Biochemist: The target is a bacterial rhamnogalacturonan lyase domain-containing protein, with this sequence: MQWRHALTLLGSLAIAVGLSCARSPEPQPIQKTGAARGNATIKGVVKFTGTPLKPRMISMKQDKKCDALHKGKPVPSDEFVLNKNGTLKWVLVYVKNPPKGNYKPPSKPVELDQKGCHYTPHVFGIMVGQTLEIVNSDGFLHNVHFVGKKNPQFNQAQPTSAVKIRKQFRSPELPPDSYFKCDVHPWMKAWVGIFDHPFFAVTDDSGSFTISGLPAGTYEIEAWHERLGKQTQKVTVKAGETKTITFTFKR

The starting minibinder is: NEQEIRALERERLQELRANYERAQRKSRSRRKSRANLELYLKFRRQIRQYFREEIRENRRREAQ

Predicted complex (target, then binder):
Amino acid sequence: MQWRHALTLLGSLAIAVGLSCARSPEPQPIQKTGAARGNATIKGVVKFTGTPLKPRMISMKQDKKCDALHKGKPVPSDEFVLNKNGTLKWVLVYVKNPPKGNYKPPSKPVELDQKGCHYTPHVFGIMVGQTLEIVNSDGFLHNVHFVGKKNPQFNQAQPTSAVKIRKQFRSPELPPDSYFKCDVHPWMKAWVGIFDHPFFAVTDDSGSFTISGLPAGTYEIEAWHERLGKQTQKVTVKAGETKTITFTFKR
Amino acid sequence: NEQEIRALERERLQELRANYERAQRKSRSRRKSRANLELYLKFRRQIRQYFREEIRENRRREAQ
């Protein structure tokens, strides 16, 4: 009789629960999400003026599989990506003086992919204790080499698309000290900001960033670009306010 | 299925070897040449271990 085993399992669970007799530890208090957070937002764009950097063209001819993915043509570097609207992609924007608090990392992993013999995203942020999931969409041999000063380095081969590598960081640190490279494909690079708070963003194809959940206060907001360096602004926000700011890098 | 896994392992080891040989042709110092060799040996161990686990997993699945 197929269902007899299910009844036995249910009976065992009921007996175990019934024998506990209020000797179990009391439930821990529910932790409040955003205990050191508020409802203000700092958002904006990162603009560029002046003479753009010339695109550095990457030749992949030393690797037949990478070269074939790009039909034998060189590929522009992600070091300087100027959007059509005159803004910059891949700018790390973050609060330098976050409110003090214990910030729980998101349960959702950040993904770093190896596709078209590039790391994607080229620049990203992650929280201390948040899972980084490293995938190989290309499916042929890559390696993932993390370089940092405050977190242990690692270097692992990733021979197929079935290999997923999961890592967590334990200490905050910032580019240019913290980055990923590939030793098999030397042109591959990605930058990582590692934060013990959630108040960071990376600019997109519209050059836009959004930093949410801030309490009222005055913040130093820093924008970091791989080639153009840093800029910092002081921004004061009231409770619930959305403040729009602009960074302008000039060359 | 095991034959396919072993064929894929051979291909990946060939890719690694080709990369190593290119790096050695470009090397201009004994220090760089040693570093290239150490990296090659490290990745060869990791690739072989990955495919040993794939063989074990395939055998477990087929035994069920």
């Amino acid at each position: 009789m197929q269902w007899r085993h299910a009844l036995t399992l249910l009976g065992s669970l009921a007996i175990a629960v019934g024998l506990s007799c209020a000797r179990s530890p009391e439930p821990q208090p529910i932790q409040k999400t955003g205990a050191a957070r508020g409802n203000a937002t700092i958002k904006g764009v990162v603009k560029f003026t002046g003479t753009p950097l010339k695109p550095r063209m990457i030749s992949m001819k030393q690797d037949k599989k990478c070269d074939a993915l790009h039909k034998g043509k060189p590929v522009p570097s992600d070091e300087f990506v100027l959007n059509k609207n005159g803004t910059l992609k891949w700018v790390l924007v973050y609060v330098k003086n976050p409110p003090k608090g214990n910030y729980k990392p998101p349960s959702k992993p950040v993904e770093l992919d190896q596709k078209g013999c590039h790391y994607t995203p080229h620049v990203f942020g992650i929280m201390v204790g948040q899972t980084l999931e490293i995938v190989n969409s290309d499916g042929f041999l890559h390696n993932v080499h993390f370089v940092g000063k405050k977190n242990p380095q690692f270097n692992q081969a990733q021979p197929t698309s079935a290999v997923k590598i999961r890592k967590q960081f334990r200490s905050p640190e910032l580019p240019p000290d913290s980055y990923f490279k590939c030793d098999v494909h030397p042109w591959m690079k990605a930058w990582v900001g590692i934060f013990d708070h959630p108040f960071f963003a990376v600019t997109d194809d519209s050059g836009s960033f959004t930093i949410s959940g801030l309490p009222a206060g005055t913040y130093e907001i820093e924008a970091w670009h791989e080639r153009l360096g840093k800029q910092t602004q002081k921004v004061t926000v009231k409770a619930g306010e959305t403040k729009t700011i602009t960074f302008t890098f000039k060359r | 299925n095991e034959q396919e896994i072993r064929a894929l392992e051979r291909e990946r080891l060939q890719e690694l070897r080709a990369n190593y040989e290119r790096a050695q042709r470009k090397s201009r110092s004994r220090r760089k040449s040693r570093a290239n060799l150490e990296l090659y040996l490290k990745f060869r161990r990791q690739i072989r271990q990955y495919f040993r686990e794939e063989i074990r997993e395939n055998r477990r699945r087929e035994a069920q």

Structural biologist: Every structure and every effect on binding discussed here is computed rather than measured.

Biochemist: The first design has L16F, in the binder's first helix. What does that do?

Structural biologist: The binder's Leu16 rests against the target's Leu141. With phenylalanine, predicted binding is weaker, so the starting design remains the current lead. The variant cannot be placed reliably, which leaves its contacts unknown, but a rigid ring may fit poorly where two leucines met.

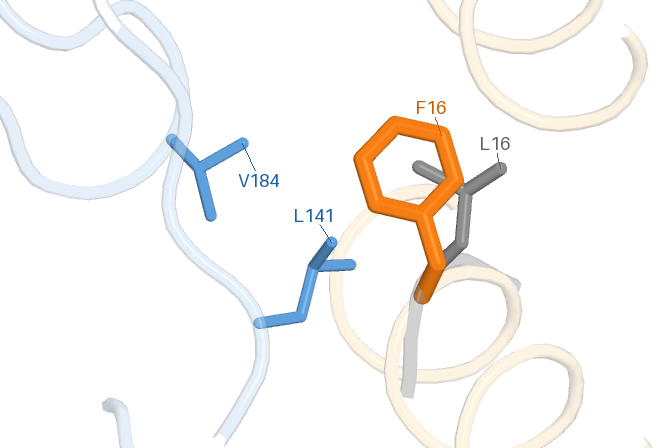
L16F is shown with the old side chain in gray, the new one in orange, and the target's Leu141 and Val184 in blue. Throughout, dashed lines are the polar contacts of just the one model drawn; some don't hold up in repeat predictions, and the text doesn't count them.

Biochemist: What about E15I, next door?

Structural biologist: The binder's Glu15 lies against the target's Lys65 and Leu141, forming a salt bridge with the lysine and a hydrogen bond to the leucine's backbone. The change is predicted to destabilize the complex. The new arrangement is uncertain, but an isoleucine side chain can make neither polar interaction, which probably explains the loss.

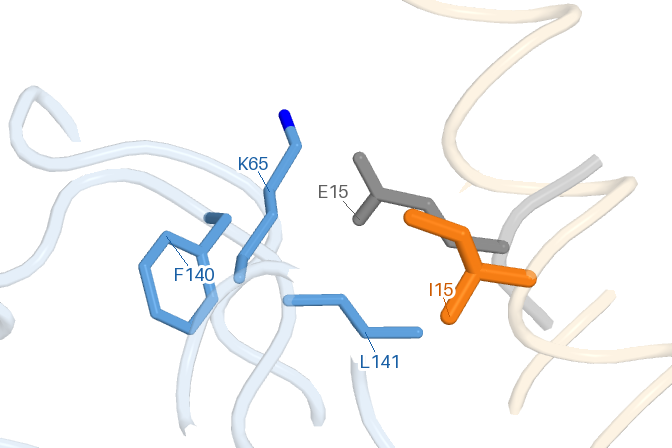
E15I appears with the target's Lys65, Phe140 and Leu141.

Biochemist: Back at binder position 16, how does L16Y fare?

Structural biologist: It replaces the leucine touching the target's Leu141, and predicted binding is weaker. No dependable binding geometry emerges. Tyrosine may share phenylalanine's problem of bulk, and its hydroxyl would be costly to bury without a partner.

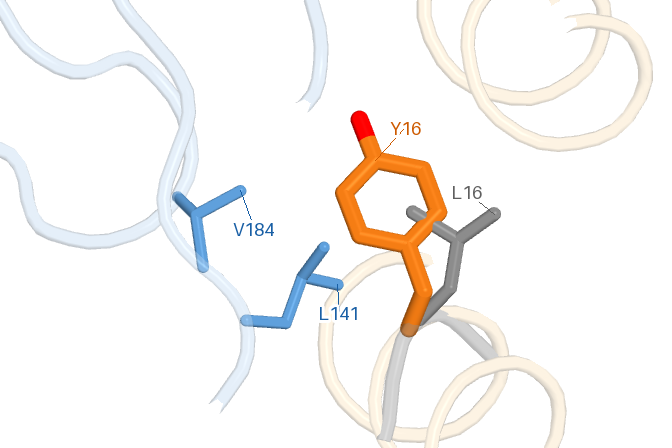
L16Y is laid onto the earlier design's pose, beside the target's Leu141 and Val184.

Biochemist: And L16I, which swaps leucine for its isomer?

Structural biologist: The same contact with the target's Leu141 is involved, and this too is predicted to destabilize the complex. Its contacts are unresolved. Isoleucine keeps the size and hydrophobicity but branches closer to the backbone, so leucine's particular shape, or its greater ease in a helix, seems to matter.

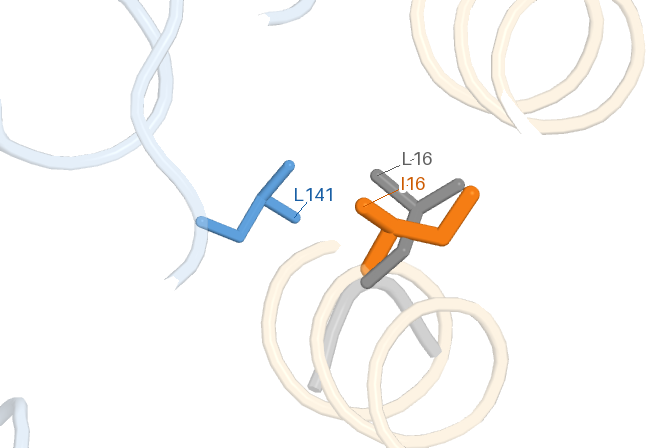
L16I is drawn next to the target's Leu141.

Biochemist: What happens with R22V, further along the first helix?

Structural biologist: The binder's Arg22 leans on the target's Gln62 and hydrogen-bonds to its backbone. Predicted binding is about the same, and the change is not kept. Valine only grazes Gln62. The binder's Arg12 also loses hydrogen bonds to the target backbone at Gly139 and Pro159, and its Glu15 stops packing against the target's Leu141. Those contacts appear dispensable, or something offsets their loss.

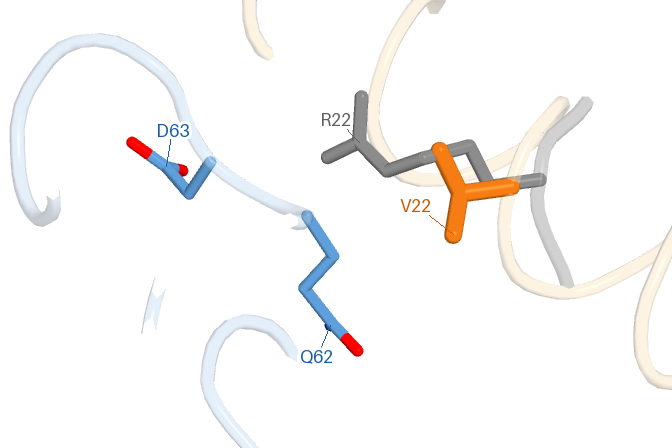
R22V is shown with the target's Gln62 and Asp63.

Biochemist: How about R30A, in the second helix?

Structural biologist: The binder's Arg30 has no lasting contact with the target. With alanine, predicted binding is stronger, and this design becomes the current lead. Alanine makes no steady contact either. Elsewhere, the target's Gln62 loses its packing with the binder's Arg22 and its hydrogen bond from the binder's Lys26, while the binder's Phe43 parts from the target's Val184. The contacts don't explain the gain, though alanine's preference for helices might contribute.

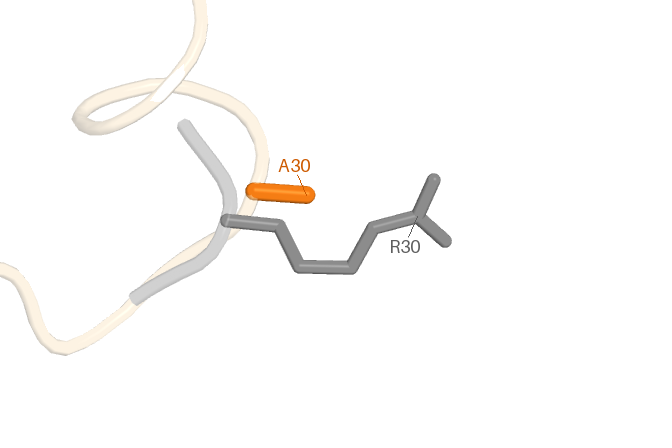
R30A is shown with no target residue near enough to draw.

Biochemist: With that alanine in place, what does Q46E do?

Structural biologist: Gln46, in the binder's second helix, hydrogen-bonds to the backbone of the target's Ala157. Glutamate is predicted to stabilize the complex, so it joins R30A in the current lead. The hydrogen bond persists, and the binder's Arg22 settles against the target's Gln62 again. Glutamate has nearly the same shape as glutamine, and its charged end may accept a backbone hydrogen bond more strongly.

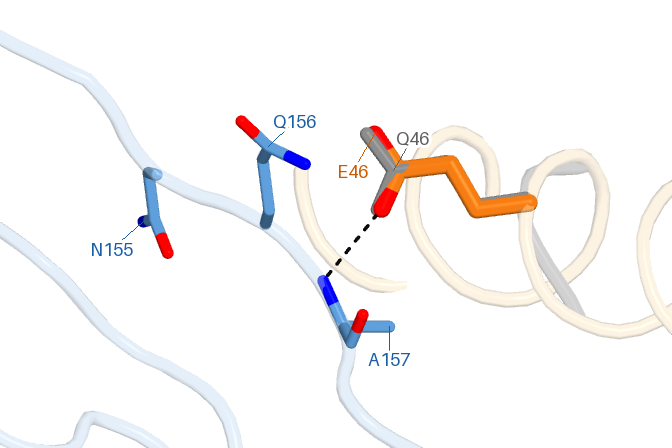
Q46E appears alongside the target's Asn155, Gln156 and Ala157.

Biochemist: What is the effect of E11L, in the first helix?

Structural biologist: The binder's Glu11 forms a salt bridge with the target's Lys65. Predicted binding is weaker than for the current lead. Leucine hardly reaches the lysine, and the missing charge pair is the likely cause. The binder's Arg12 also sits near that lysine, so the glutamate may help offset their repulsion.

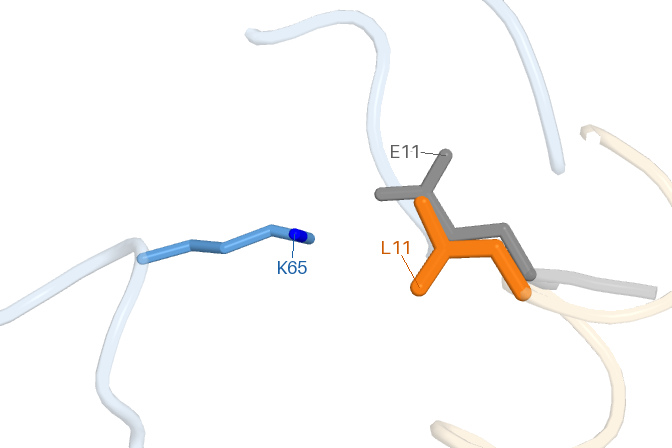
E11L is drawn with the target's Lys65.

Biochemist: And R17Y, in the same helix?

Structural biologist: The binder's Arg17 does not consistently touch the target. Tyrosine there is predicted to destabilize the complex, so arginine stays. The new ring finds no steady partner on the target either, and the contacts leave this result unexplained.

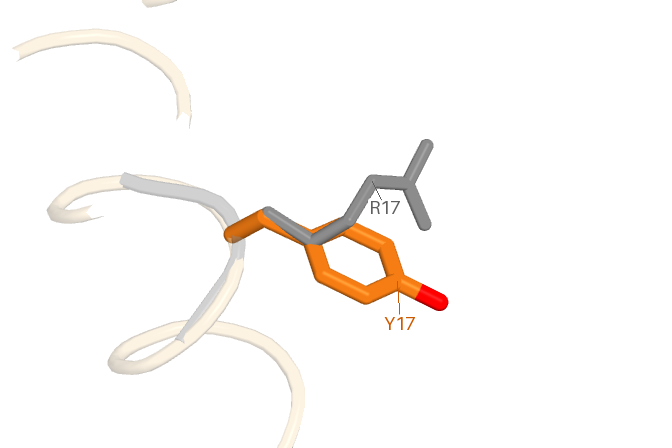
R17Y is pictured without target residues, as none lies close enough.

Biochemist: What comes of L39F, in the second helix?

Structural biologist: The binder's Leu39 sits against the target's Asp183. Predicted binding is far weaker with phenylalanine. There is no trustworthy placement to inspect, but the larger ring may crowd a spot that leucine fits.

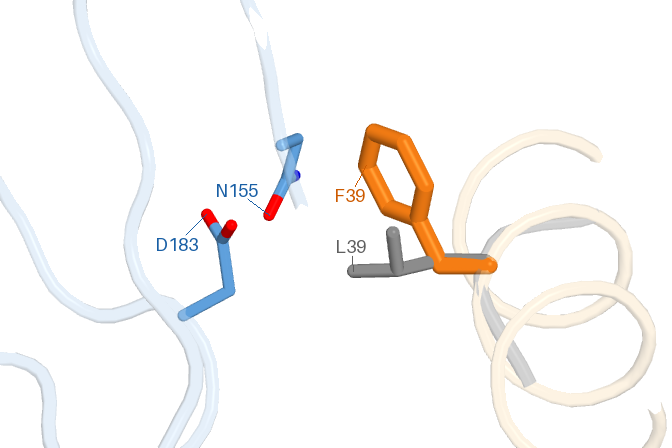
L39F is overlaid on the earlier design's pose, near the target's Asn155 and Asp183.

Biochemist: How does Y50R compare with the current lead?

Structural biologist: Tyr50, in the binder's second helix, covers the target's Pro159, Thr160 and Val163 and hydrogen-bonds to that threonine. Predicted binding is essentially unchanged, and tyrosine is retained. Arginine gives up Thr160 but still lies along Pro159 and Val163, and the binder's Phe51 gains contact with that proline. Arginine's long hydrocarbon stem plausibly stands in for much of the ring.

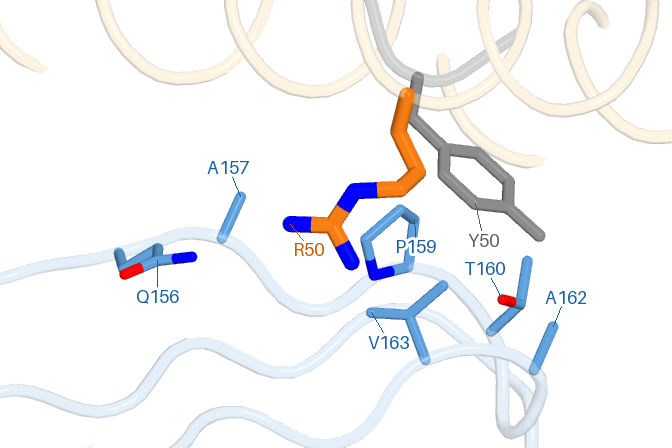
Y50R is shown among the target's Gln156, Ala157, Pro159, Thr160, Ala162 and Val163.

Biochemist: Returning to binder position 46, what about E46V?

Structural biologist: That replaces the glutamate bonded to the backbone of the target's Ala157. It is predicted to destabilize the complex greatly. How this variant would sit is unclear, but valine's short, branched side chain cannot hydrogen-bond and suits helices less well, and either could matter.

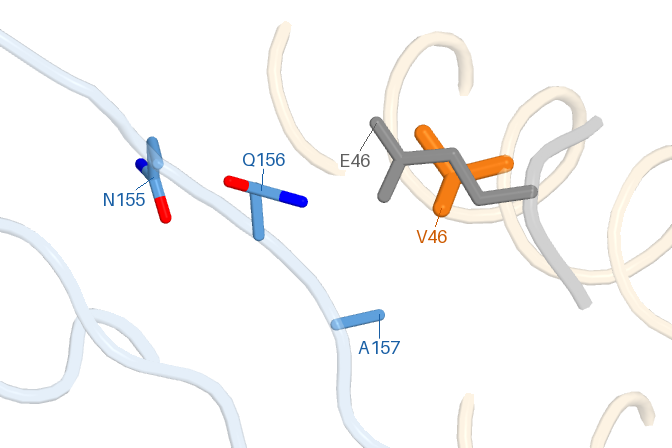
E46V appears with the target's Asn155, Gln156 and Ala157.

Biochemist: And E46F at the same position?

Structural biologist: The starting point is again glutamate's hydrogen bond to the target's Ala157, and predicted binding is much weaker. Phenylalanine presses against the target's Ala157 and Pro159, while the binder's Asn19 loses its hydrogen bond to the backbone of the target's Val184. Together with valine, this suggests that nonpolar contact cannot replace a polar partner for this target strand.

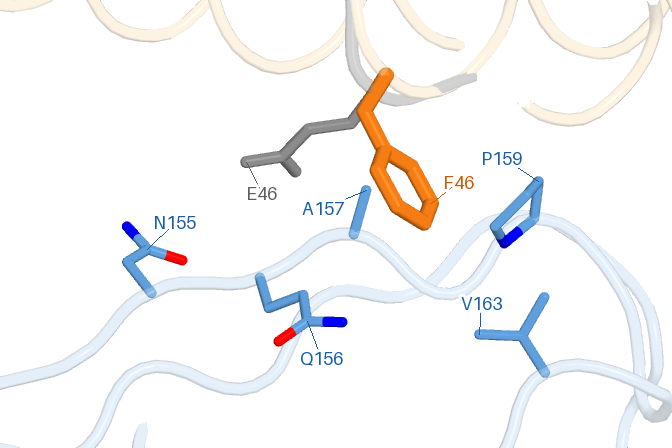
E46F is drawn with the target's Asn155, Gln156, Ala157, Pro159 and Val163.

Biochemist: What does L39N do?

Structural biologist: It puts a small polar residue where the binder's Leu39 meets the target's Asp183. The change is predicted to destabilize the complex severely, although asparagine hydrogen-bonds to that aspartate. The bond may not repay the cost of taking water from both groups. Given the phenylalanine result, this position seems to prefer a medium-sized aliphatic side chain.

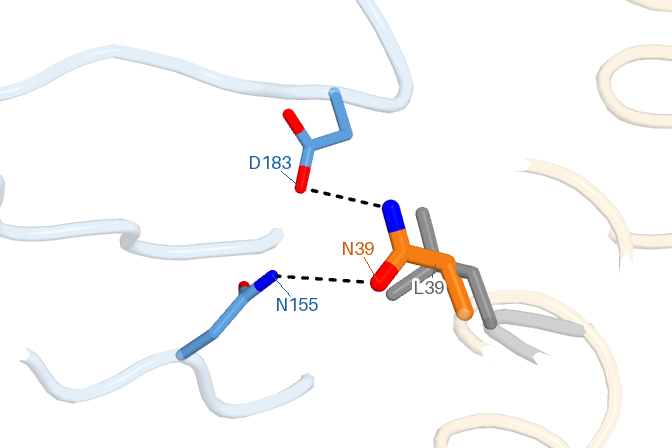
L39N is shown beside the target's Asn155 and Asp183.

Biochemist: How does L16Y behave now that the current lead carries R30A and Q46E?

Structural biologist: The binder's Leu16 still touches the target's Leu141. Against this lead, predicted binding is far weaker, again without a reliable placement. The two changes in the second helix apparently do nothing to accommodate a ring here.

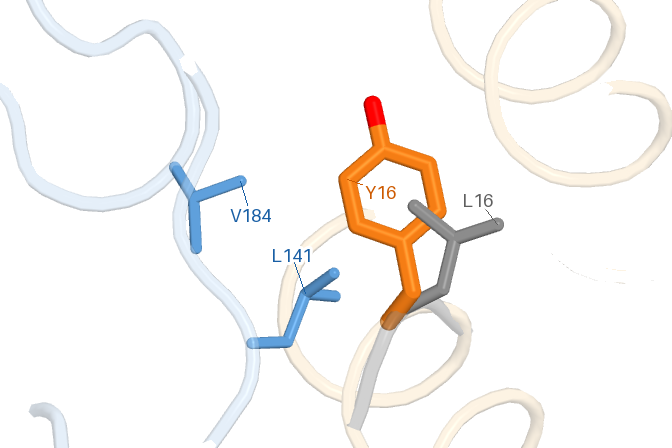
L16Y appears next to the target's Leu141 and Val184.

Biochemist: What about N19F, a helical turn further on?

Structural biologist: The binder's Asn19 touches the target's Val184 and hydrogen-bonds to its backbone. Predicted binding is stronger with phenylalanine, making this design the current lead. The ring spreads over the target's Asp183 and Val184, and the binder's Arg22 now bonds to that valine's backbone. Broader packing probably helps, with the arginine perhaps making up for the lost hydrogen bond.

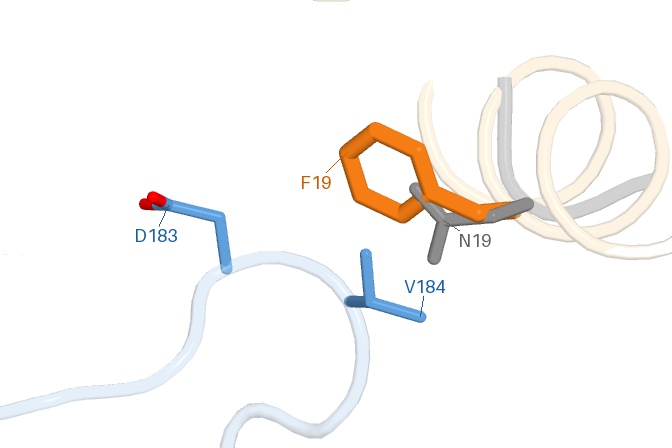
N19F is pictured with the target's Asp183 and Val184.

Biochemist: And R48L, in the second helix?

Structural biologist: The binder's Arg48 makes no persistent contact with the target. Predicted binding stays about level, so the change is not carried forward. Leucine does not engage the target either, which may be why it matters little.

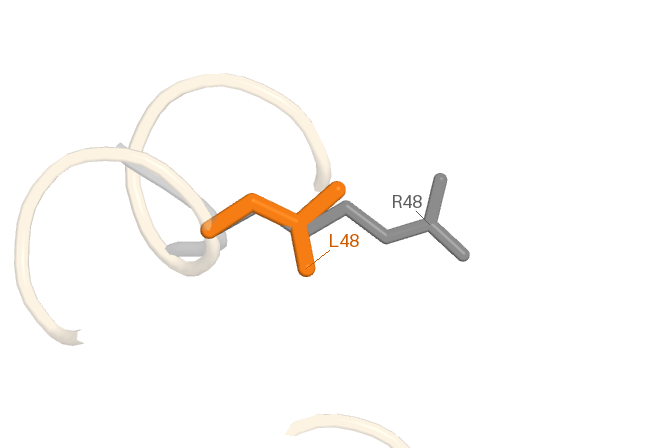
R48L is shown with no target residue within drawing range.

Biochemist: Which design comes out best overall?

Structural biologist: The one combining N19F, R30A and Q46E. Its predicted binding is far stronger than the starting design's, and its interface is modelled with confidence. Its sequence is: NEQEIRALERERLQELRAFYERAQRKSRSARKSRANLELYLKFRREIRQYFREEIRENRRREAQ

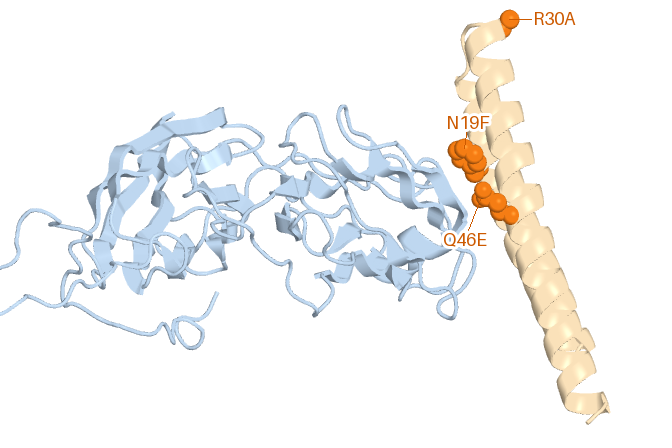
The whole final complex has the target in pale blue and the binder in pale orange, with orange spheres marking the side chains changed by N19F, R30A and Q46E.

Biochemist: So what does this target want from a binder?

Structural biologist: On the binder's first helix, the predictions favor glutamates at 11 and 15 to pair with the target's Lys65, leucine at 16 against the target's Leu141, and phenylalanine at 19 over the target's Asp183 and Val184. On the second, they favor leucine at 39 and a hydrogen-bonding side chain at 46, glutamate ahead of glutamine, for the backbone of the target's Ala157. Away from the interface, they prefer alanine to arginine at binder position 30, for unclear reasons.

The binder's Arg12, Lys42, Phe43 and Ile47 also line the modelled interface, but no design varies them, so their preferences are unknown. The binder tolerates valine at 22, leucine at 48 or arginine at 50 with little predicted effect.

The predictions argue against nonpolar replacements for the binder's glutamates at 11, 15 and 46, rings or isoleucine at 16, tyrosine at 17, and phenylalanine or asparagine at 39. They favor keeping the charge pairs and the two leucine contacts intact while adding aromatic surface at binder position 19.